The target was a DinB-like domain-containing protein from Rhodothermus: MAGKPRDEAELRAALIDQLAYLLREIEALQQVIDLVPEPLQTARPLPEEPSLRETYGMLAAADERVFLPTIRALVAGQTEALALPDDRALQEAEDWNAQPLSAILERLQQARRELVALLRQASPEVWERTVRCGEEAWDLYRYAYFIIQHDTELLRALAYRLHAAHLPGRPRPVV

The starting design was a 63-residue minibinder: MRRFFRFRRLLNLIQFLLFIIESVSESGESEEEISKIVSIIIEIVKKFLKEFEDEDEDEIFED

Predicted starting complex, target first:
């Protein structure tokens, strides 16, 4: 049997490791979390742009409500469609700004740990099973890659918004 | 694939940490307080940069 360009076990490990990387990022941020004033945690530059708290809430809700249930169904031998997150619905799922950022981060950590554990336990057959995702057919490699992209895009957008936001009590530059 | 996302995430983290520094600097904190916060953030960045460098050296399927 001809080998593939990359060992599939290495690819699974790499995808799982990248998903788990979020946990290390959160642990590092927790060292400085108390330095972010609450108004900056809840500020929305525009009504449709998520705050800092909402962004991490959306990540937690995506894991809890979309990715975990989907992967559990795959592991259980179901051939259902792969669910994709609706970011606006996730943002509106809870009043994230009314929840402490530390509590939101703990939920995200717990959900992501569980997600990683499921993926580590899933058999190679589960990873290769193709199911419908919208109008495409995806396997778990593609789904894990999507989750990584979704994480990365939300965090990139947050980083951009934080630098674009005006801090409370800071004079606006004259331009 | 793995280095691309790792690099993007490192950049996102650094941007977030820079935002924290900027926010503290502009809040009127003393130079001593700002220096302490910057030191904590530098240690975080060093840790992640070292992990990124070590990961790059350990990948046997890269040319």
């Amino acid at each position: 049997m001809a080998g593939k360009p990359r060992d599939e076990a290495e690819l699974r490990a790499a995808l799982i490791d990248q998903l788990a990387y979020l946990l290390r990022e959160i642990e590092a941020l927790q060292q400085v979390i108390d330095l972010v004033p609450e108004p900056l945690q809840t500020a929305r530059p525009l009504p449709e742009e998520p705050s800092l708290r909402e962004t991490y809430g959306m990540l937690a809700a995506a894991d809890e409500r979309v990715f975990l249930p989907t992967i559990r169904a795959l592991v259980a031998g179901q051939t259902e469609a792969l669910a994709l997150p609706d970011d606006r619905a996730l943002q509106e799922a809870e009043d994230w700004n009314a929840q402490p950022l530390s509590a939101i981060l703990e939920r995200l950590q717990q959900a992501r740990r569980e997600l990683v554990a499921l993926l580590r336990q899933a058999s190679p057959e589960v990873w290769e099973r193709t199911v419908r995702c919208g109008e495409e057919a995806w396997d778990l490699y593609r789904y894990a890659y999507f989750i990584i992209q979704h994480d990365t895009e939300l965090l990139r957008a947050l980083a951009y918004r934080l630098h674009a936001a005006h801090l409370p009590g800071r004079p606006r530059p004259v331009v | 694939m793995r280095r691309f996302f790792r690099f993007r995430r490192l950049l996102n983290l650094i941007q977030f940490l820079l935002f924290i520094i900027e926010s503290v600097s502009e809040s009127g904190e003393s130079e001593e307080e700002i220096s302490k916060i910057v030191s904590i953030i530098i240690e975080i960045v060093k840790k992640f940069l070292k992990e990124f460098e070590d990961e790059d050296e350990d990948e046997i399927f890269e040319d």

The site lay mostly on target helices. One stretch ran from a polar patch (D17, Q18, Y21, R24, E25) to a nonpolar one (A28, L29, V32, I33, L35), with V36, L40, L52 and Y56 nearby. Another ran from I148 to H163, followed by a loop bearing R170. The binder laid its first helix along this surface, and its second helix met the target from D17 to L35. Every structure here was computed, as was every gain, loss or preservation of binding; nothing was measured.

## Trial 1: L13->R and I20->T

Both mutations replaced nonpolar residues on the binder's first helix. L13 had rested against target L29, and I20 against target V32, L35 and V36. Predicted binding was far weaker, and the starting design remained the running best. The mutant could not be placed reliably on the target, so its contacts were unknown. Putting a charge and a hydroxyl against a greasy surface probably cost water interactions without replacing them, though the share of each mutation was unclear.

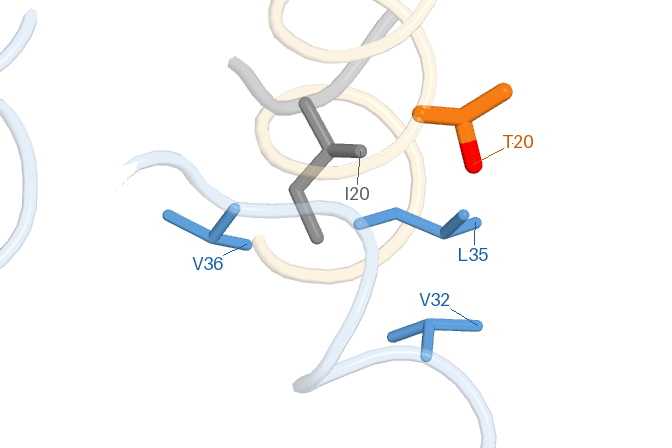
I20->T beside target V32, L35 and V36, with the old side chain gray, the new one orange and target residues blue. Throughout, dashed lines are the polar contacts of just the one model drawn; the text follows the consensus of the predictions, so the two can differ.

## Trial 2: F5->Q and N12->R

Near the start of the first helix, binder F5 had lain among target Q18, Y145, I148, Q149 and T152, while binder N12 had touched target R156. The pair was predicted to be very harmful and was dropped. No trustworthy complex emerged. Glutamine may have been a poor substitute for the broad nonpolar ring, and the new arginine may have been repelled by R156; either could account for the loss.

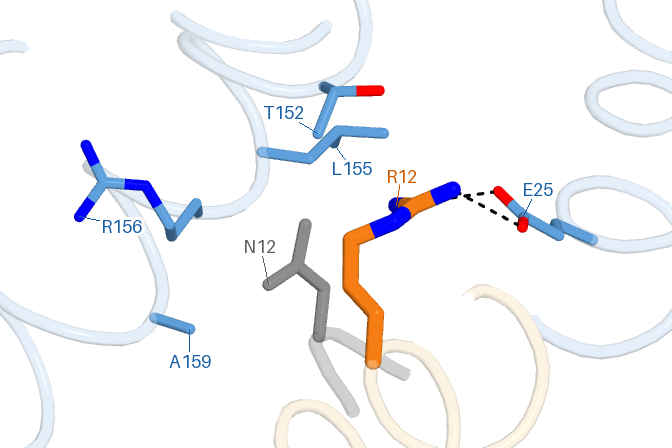
N12->R with target E25, T152, L155, R156 and A159.

## Trial 3: F5->L and R9->K

These mutations kept each side chain's general character. Binder F5 had occupied the patch around target Q18 and I148. Binder R9 had leaned on target Y21, formed a salt bridge with E25 and donated a hydrogen bond to T152. The modelled interface deteriorated sharply, leaving the running best unchanged. The binding mode became too uncertain to read. Lysine keeps the charge but lacks arginine's flat, branched head, which can serve several partners at once, and leucine covers less area than phenylalanine. Shape therefore seemed to matter at one or both positions.

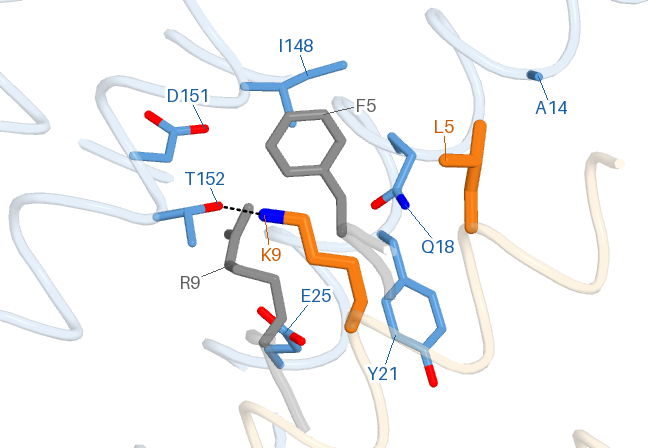
R9->K and F5->L with target Q18, Y21, E25, I148 and T152.

## Trial 4: I20->A

This mutation shortened binder I20, which had spanned target V32, L35 and V36. The mutant was predicted to bind more weakly and was not kept. Alanine reached only L35. Elsewhere, binder F16 lost target Y56 and binder Q15 lost its hydrogen bond to target H163, although some new contacts formed with target T152 and H166. Position 20 apparently needed enough nonpolar bulk to cover the patch, a reading consistent with the threonine of trial 1.

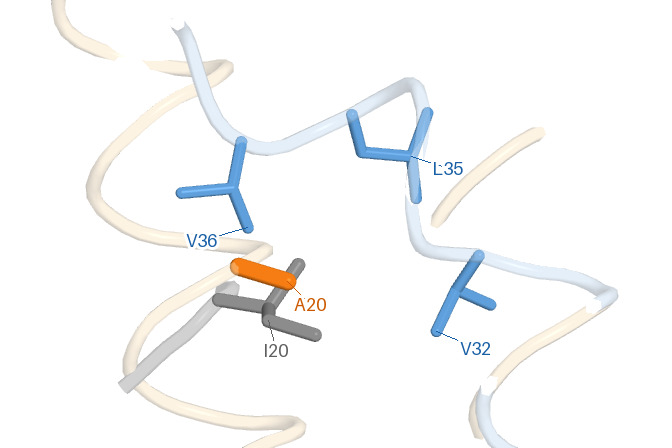
I20->A with target V32, L35 and V36.

## Trial 5: F48->H

On the second helix, binder F48 had lain across target Y21, R24, E25 and A28. Histidine there was predicted to impair binding severely, so the starting design stood. No dependable placement was found for the mutant. As the only mutation, it bore the whole loss. A likely reason was polarity: histidine's ring nitrogens need hydrogen-bond partners, which a seat against alanine and the stems of longer side chains may not have supplied.

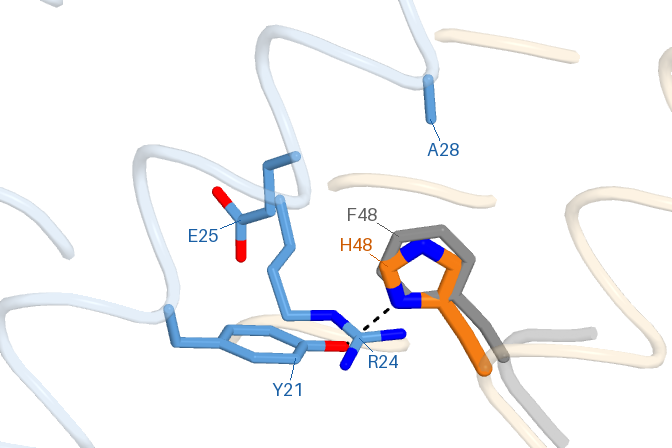
F48->H with target Y21, R24, E25 and A28.

## Trial 6: F16->W

Binder F16, midway along the first helix, had sat in a hydrophobic cluster of target L29, L52, Y56 and L162. With tryptophan, predicted binding was weaker, and the mutation was discarded. The larger ring kept those neighbours, added target I33 and V36, and hydrogen-bonded to Y56. However, binder Q15 lost its hydrogen bond to target H163, and binder F19 exchanged target L167 for H166. The local gains did not explain the result; the extra bulk may have nudged the helix out of its preferred position.

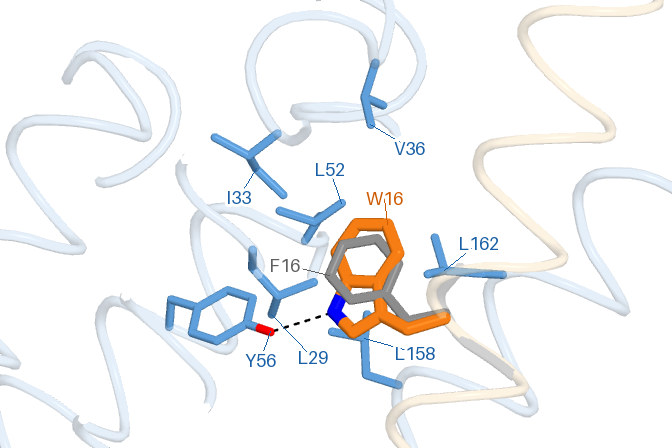
F16->W among target L29, I33, V36, L52, Y56 and L162.

## Trial 7: E26->I

Binder E26, toward the end of the first helix, had touched target L167. Replacing the acid with a branched nonpolar residue was predicted to be harmless but no real help, and the running best kept E26. Isoleucine made no lasting contact with the target, and binder F19 also let go of L167. This edge of the interface seemed to contribute little.

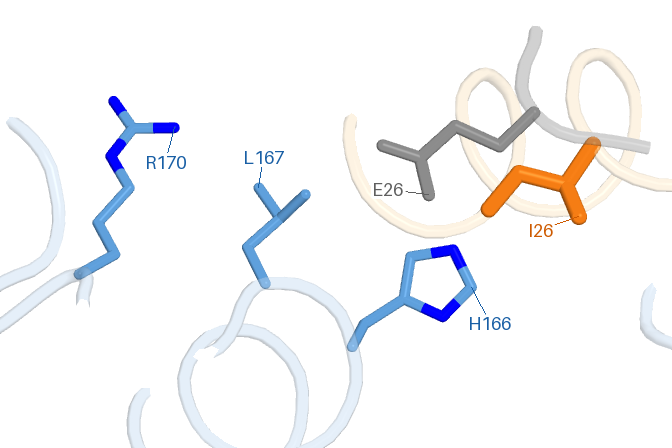
E26->I near target H166, L167 and R170.

## Trial 8: R6->S and I37->F

Binder R6 had formed a salt bridge with target D17 and a hydrogen bond with Q18, lying against Y21 and close to the like charge of R24. On the second helix, binder I37 had touched target L35. Together the mutations were predicted to impair binding greatly, and neither was retained. The model gave no credible arrangement of the two chains. Serine could not replace the salt bridge, and phenylalanine may have crowded L35 or the binder's own core, but these effects could not be separated.

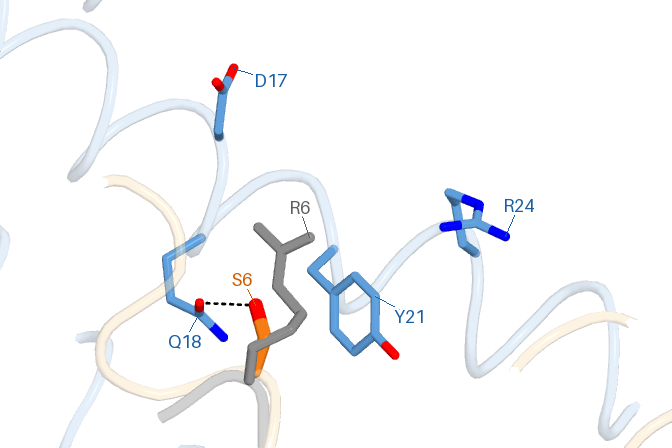
R6->S with target D17, Q18, Y21 and R24.

## Trial 9: E26->Y

This time an aromatic residue replaced binder E26, the neighbour of target L167. Predicted binding was essentially unchanged, and the starting design stayed in place. Tyrosine found no stable partner on the target. Binder F19 again lost L167, and binder Q15 lost its hydrogen bond to target H163. Like isoleucine, tyrosine probably remained largely in solvent, where added nonpolar surface would earn nothing.

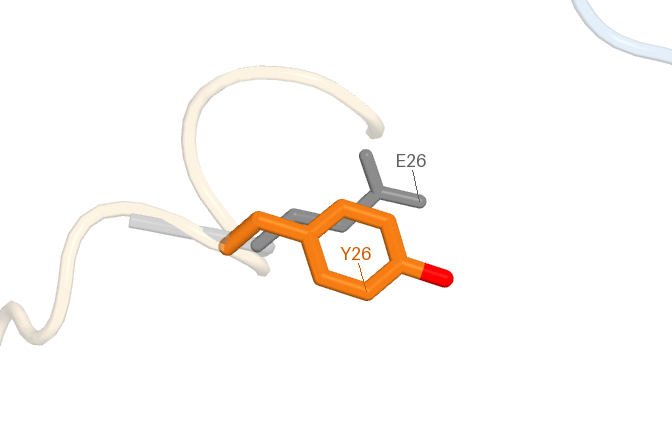
E26->Y, with the old binder laid onto the new pose and no target residue close enough to be drawn.

## Trial 10: R2->N and Q15->L

Binder R2 had touched target A14. Binder Q15 had rested on target A159 and made a hydrogen bond, involving backbone, with H163. The modelled interface improved, and this double mutant became the running best. Leucine preserved that hydrogen bond and lay against target A159, Y160 and H163, while asparagine only brushed target A14, D17 and Q18. Binder R8 also gained contact with target T152. Broader nonpolar coverage at position 15 was a plausible source of the gain, although neither mutation was tried alone.

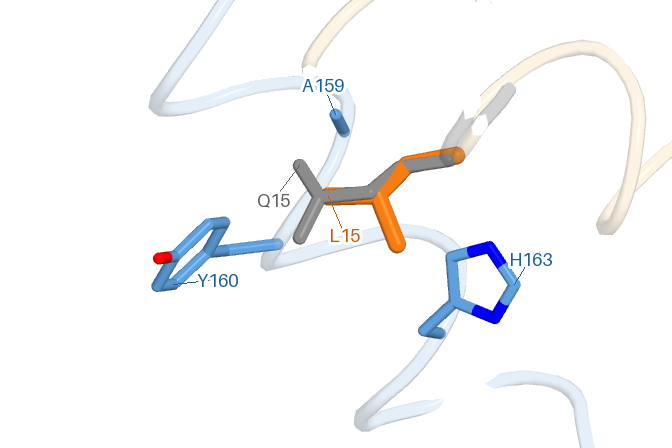
Q15->L with target A159, Y160 and H163.

## Trial 11: R6->K and F52->L

Binder R6 had paired with target D17, hydrogen-bonded to Q18 and leaned on Y21, near the positive R24. Binder F52, on the second helix, had no persistent target contact. The mutant was predicted to bind more tightly, and both mutations joined the running best. Lysine kept the salt bridge and the Y21 contact, and still sat near R24. It gave up the bond to Q18, but binder N2 now hydrogen-bonded to both D17 and Q18. Binder F5 shifted toward target Y21 and away from Y145, Q149 and T152. The slimmer lysine may have left room for N2 to settle. Binder L52 stayed off the target, so any contribution from it was presumably indirect.

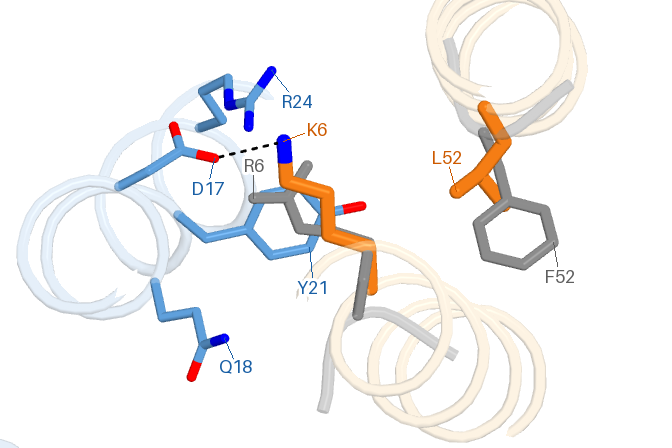
R6->K and F52->L, with target D17, Q18, Y21 and R24.

## Trial 12: L17->I and E22->R

Both residues lay at the margins of the interface: binder L17 had grazed target L29 and V32, and binder E22 had grazed target H163 and L167. Predicted binding was much weaker, and the trial 11 design remained the running best. Isoleucine held no regular target contact, while arginine lay against the like-charged target R170. Binder I20 also lost target I33. Repulsion was a likely cause, though a branch close to the backbone at position 17 may also have disturbed the helix.

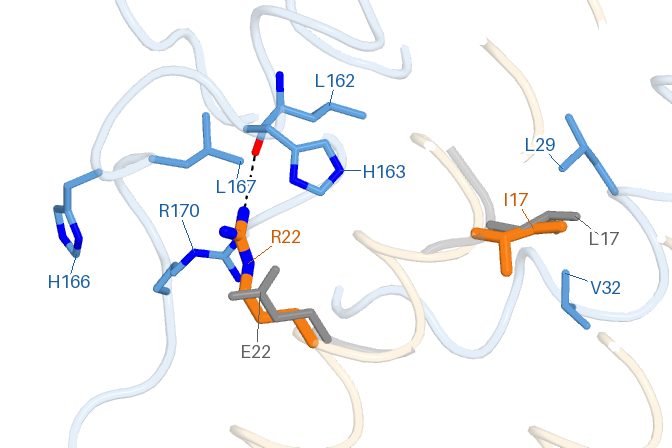
E22->R and L17->I with target L29, V32, H163, L167 and R170.

## Trial 13: N2->H and L17->G

Binder N2 had been hydrogen-bonding to target D17 and Q18, and binder L17 had lightly touched target L29 and V32. The pair was predicted to be harmful and was set aside. Histidine touched target A14 without those hydrogen bonds, and glycine had no lasting target contact. Binder F5 slid back toward target Y145, Q149 and T152, binder L15 lost its bond to target H163, and binder F16 lost target Y56. The missing polar anchors, glycine's tendency to loosen a helix, or both could have been responsible.

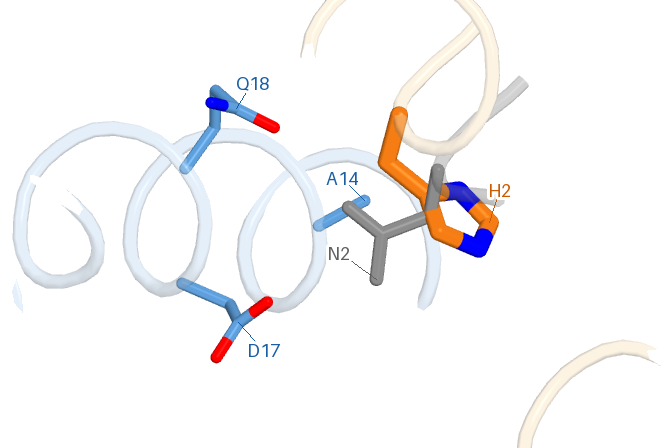
N2->H with target A14, D17 and Q18.

## Trial 14: E22->H

Binder E22, with its glancing contacts to target H163 and L167, was now changed alone. The modelled interface neither improved nor deteriorated appreciably, so E22 was retained. Histidine rested against target H166, while binder F16 lost target Y56 and binder R8 came near the like-charged target R156. The negative charge at position 22 thus appeared dispensable. A mostly neutral residue was tolerated, which left open whether the positive one in trial 12 had done the damage there.

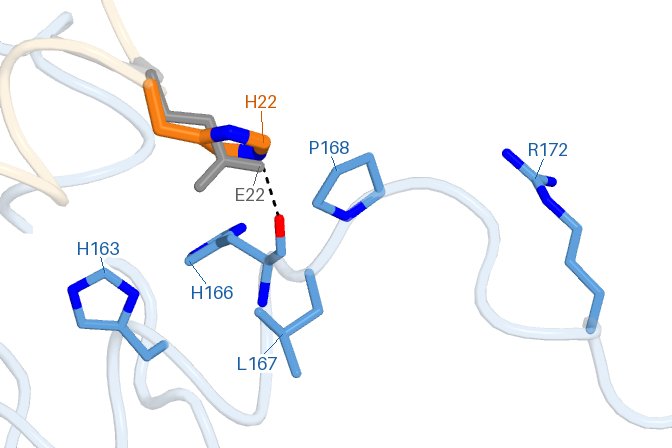
E22->H with target H163, H166, L167, P168 and R172.

## Trial 15: F5->E and E51->K

In the running best, binder F5 had touched target Q18, Y21 and I148, and binder E51 on the second helix had formed a salt bridge with target R24. The mutant was predicted to bind far more weakly and was abandoned. Glutamate at position 5 retained only Q18, and lysine at 51 placed a positive charge near R24. Binder N2 also lost its hydrogen bond to Q18. Stripping nonpolar cover and turning an attraction into a repulsion probably both contributed.

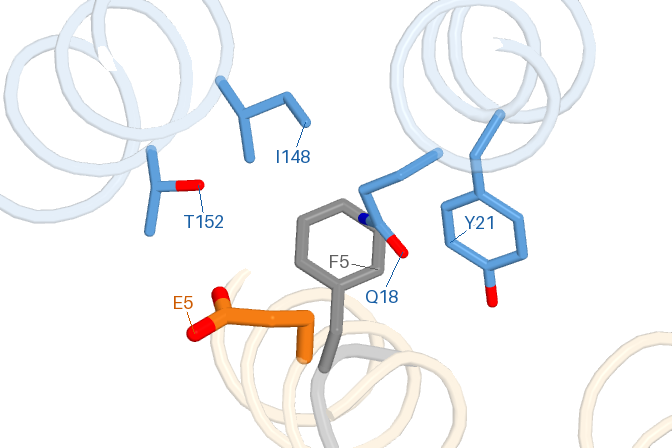
F5->E with target Q18, Y21, I148 and T152.

## Trial 16: F48->M

A flexible chain replaced the ring of binder F48, which had covered target Y21, R24, E25 and A28. This mutation was predicted to improve binding and was carried into the running best. Methionine touched only R24 and A28. Binder L13 moved from target L29 to E25, and binder F5 left Y21. Binder K6 was no longer close to the like-charged R24, although binder K47 now was. The smaller footprint did not itself explain the gain. Set beside histidine in trial 5, it suggested that the position favored nonpolar character without needing a ring, and that a pliable side chain let the helices settle better.

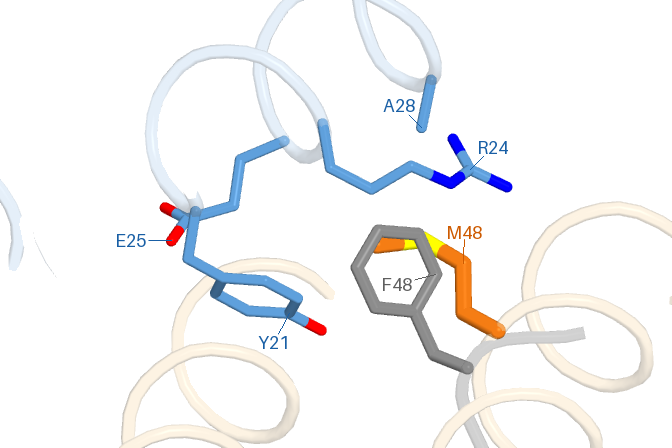
F48->M with target Y21, R24, E25 and A28.

## Trial 17: F5->K and K36->E

Binder F5 had by now been resting on target Q18 and I148, whereas binder K36, on the second helix, had made no consistent target contact. The modelled interface deteriorated, and the trial 16 design was kept. Lysine only skimmed target Q18 and Y145, and glutamate stayed clear of the target. Binder N2 traded its hydrogen bond to Q18 for one to the backbone of target A14. Loss of the ring against I148 was the more direct explanation, though the charge reversal at 36 could have affected the binder itself.

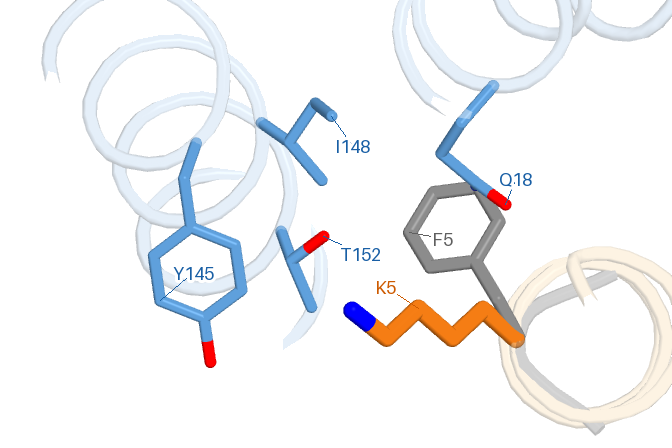
F5->K with target Q18, Y145, I148 and T152.

## Trial 18: V24->T

Binder V24, late in the first helix, had lain against target L35. Threonine has nearly the same shape, with a hydroxyl in place of one methyl group. Predicted binding was far weaker, and the mutation was rejected. Threonine made only faint contact with L35, and distant binder N2 lost its hydrogen bond to target Q18. The hydroxyl probably suited the nonpolar patch poorly, though the contacts alone did not account for so large a loss.

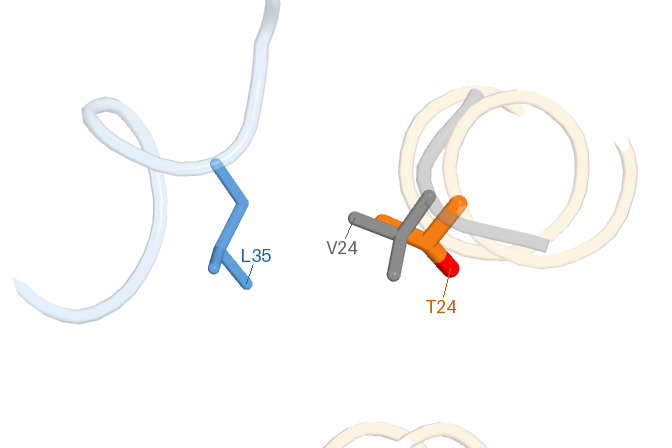
V24->T beside target L35.

## The resulting design

The best design overall came from trial 16 and carried R2->N, R6->K, Q15->L, F48->M and F52->L. It was predicted to bind far more tightly than the starting design, and its interface was modelled with confidence.

Its sequence was: MNRFFKFRRLLNLILFLLFIIESVSESGESEEEISKIVSIIIEIVKKMLKELEDEDEDEIFED

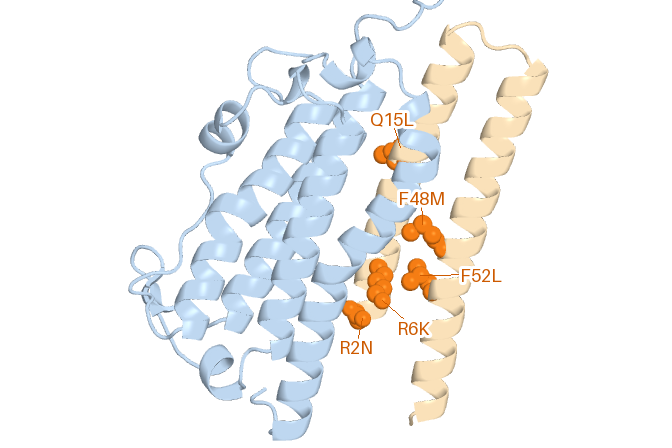
The final complex, with the target pale blue, the binder pale orange and the side chains that differ from the start shown as orange spheres.

The predictions favored a nonpolar face along the binder's first helix. Binder F16 filled the cluster around target L29, L52, Y56 and L162, where tryptophan fared worse. Binder I20 and V24 covered the patch around target L35 and did better than the smaller or more polar replacements tried. Binder F19 lay against target V36, L40 and L162 but was never varied. Leucine at 15, against target A159 and Y160, arrived in a favorable pair. Phenylalanine at 5 was preferred beside target I148, although every replacement came with a second mutation. On the second helix, position 48 favored flexible, nonpolar methionine over phenylalanine, and strongly disfavored histidine.

At the polar end, the predictions favored complementary partners: binder N2 for target D17 and Q18, K6 for D17, R9 for E25 and T152, and E51 for R24. The evidence for these came from paired mutations. Binder positions 22 and 26 tolerated the uncharged replacements tried, without benefit. The features to avoid, as modelled, were polar groups on the nonpolar patches and glycine within the first helix, along with new positive charges facing target R24, R156 or R170, though the glycine and the charges were never tested alone.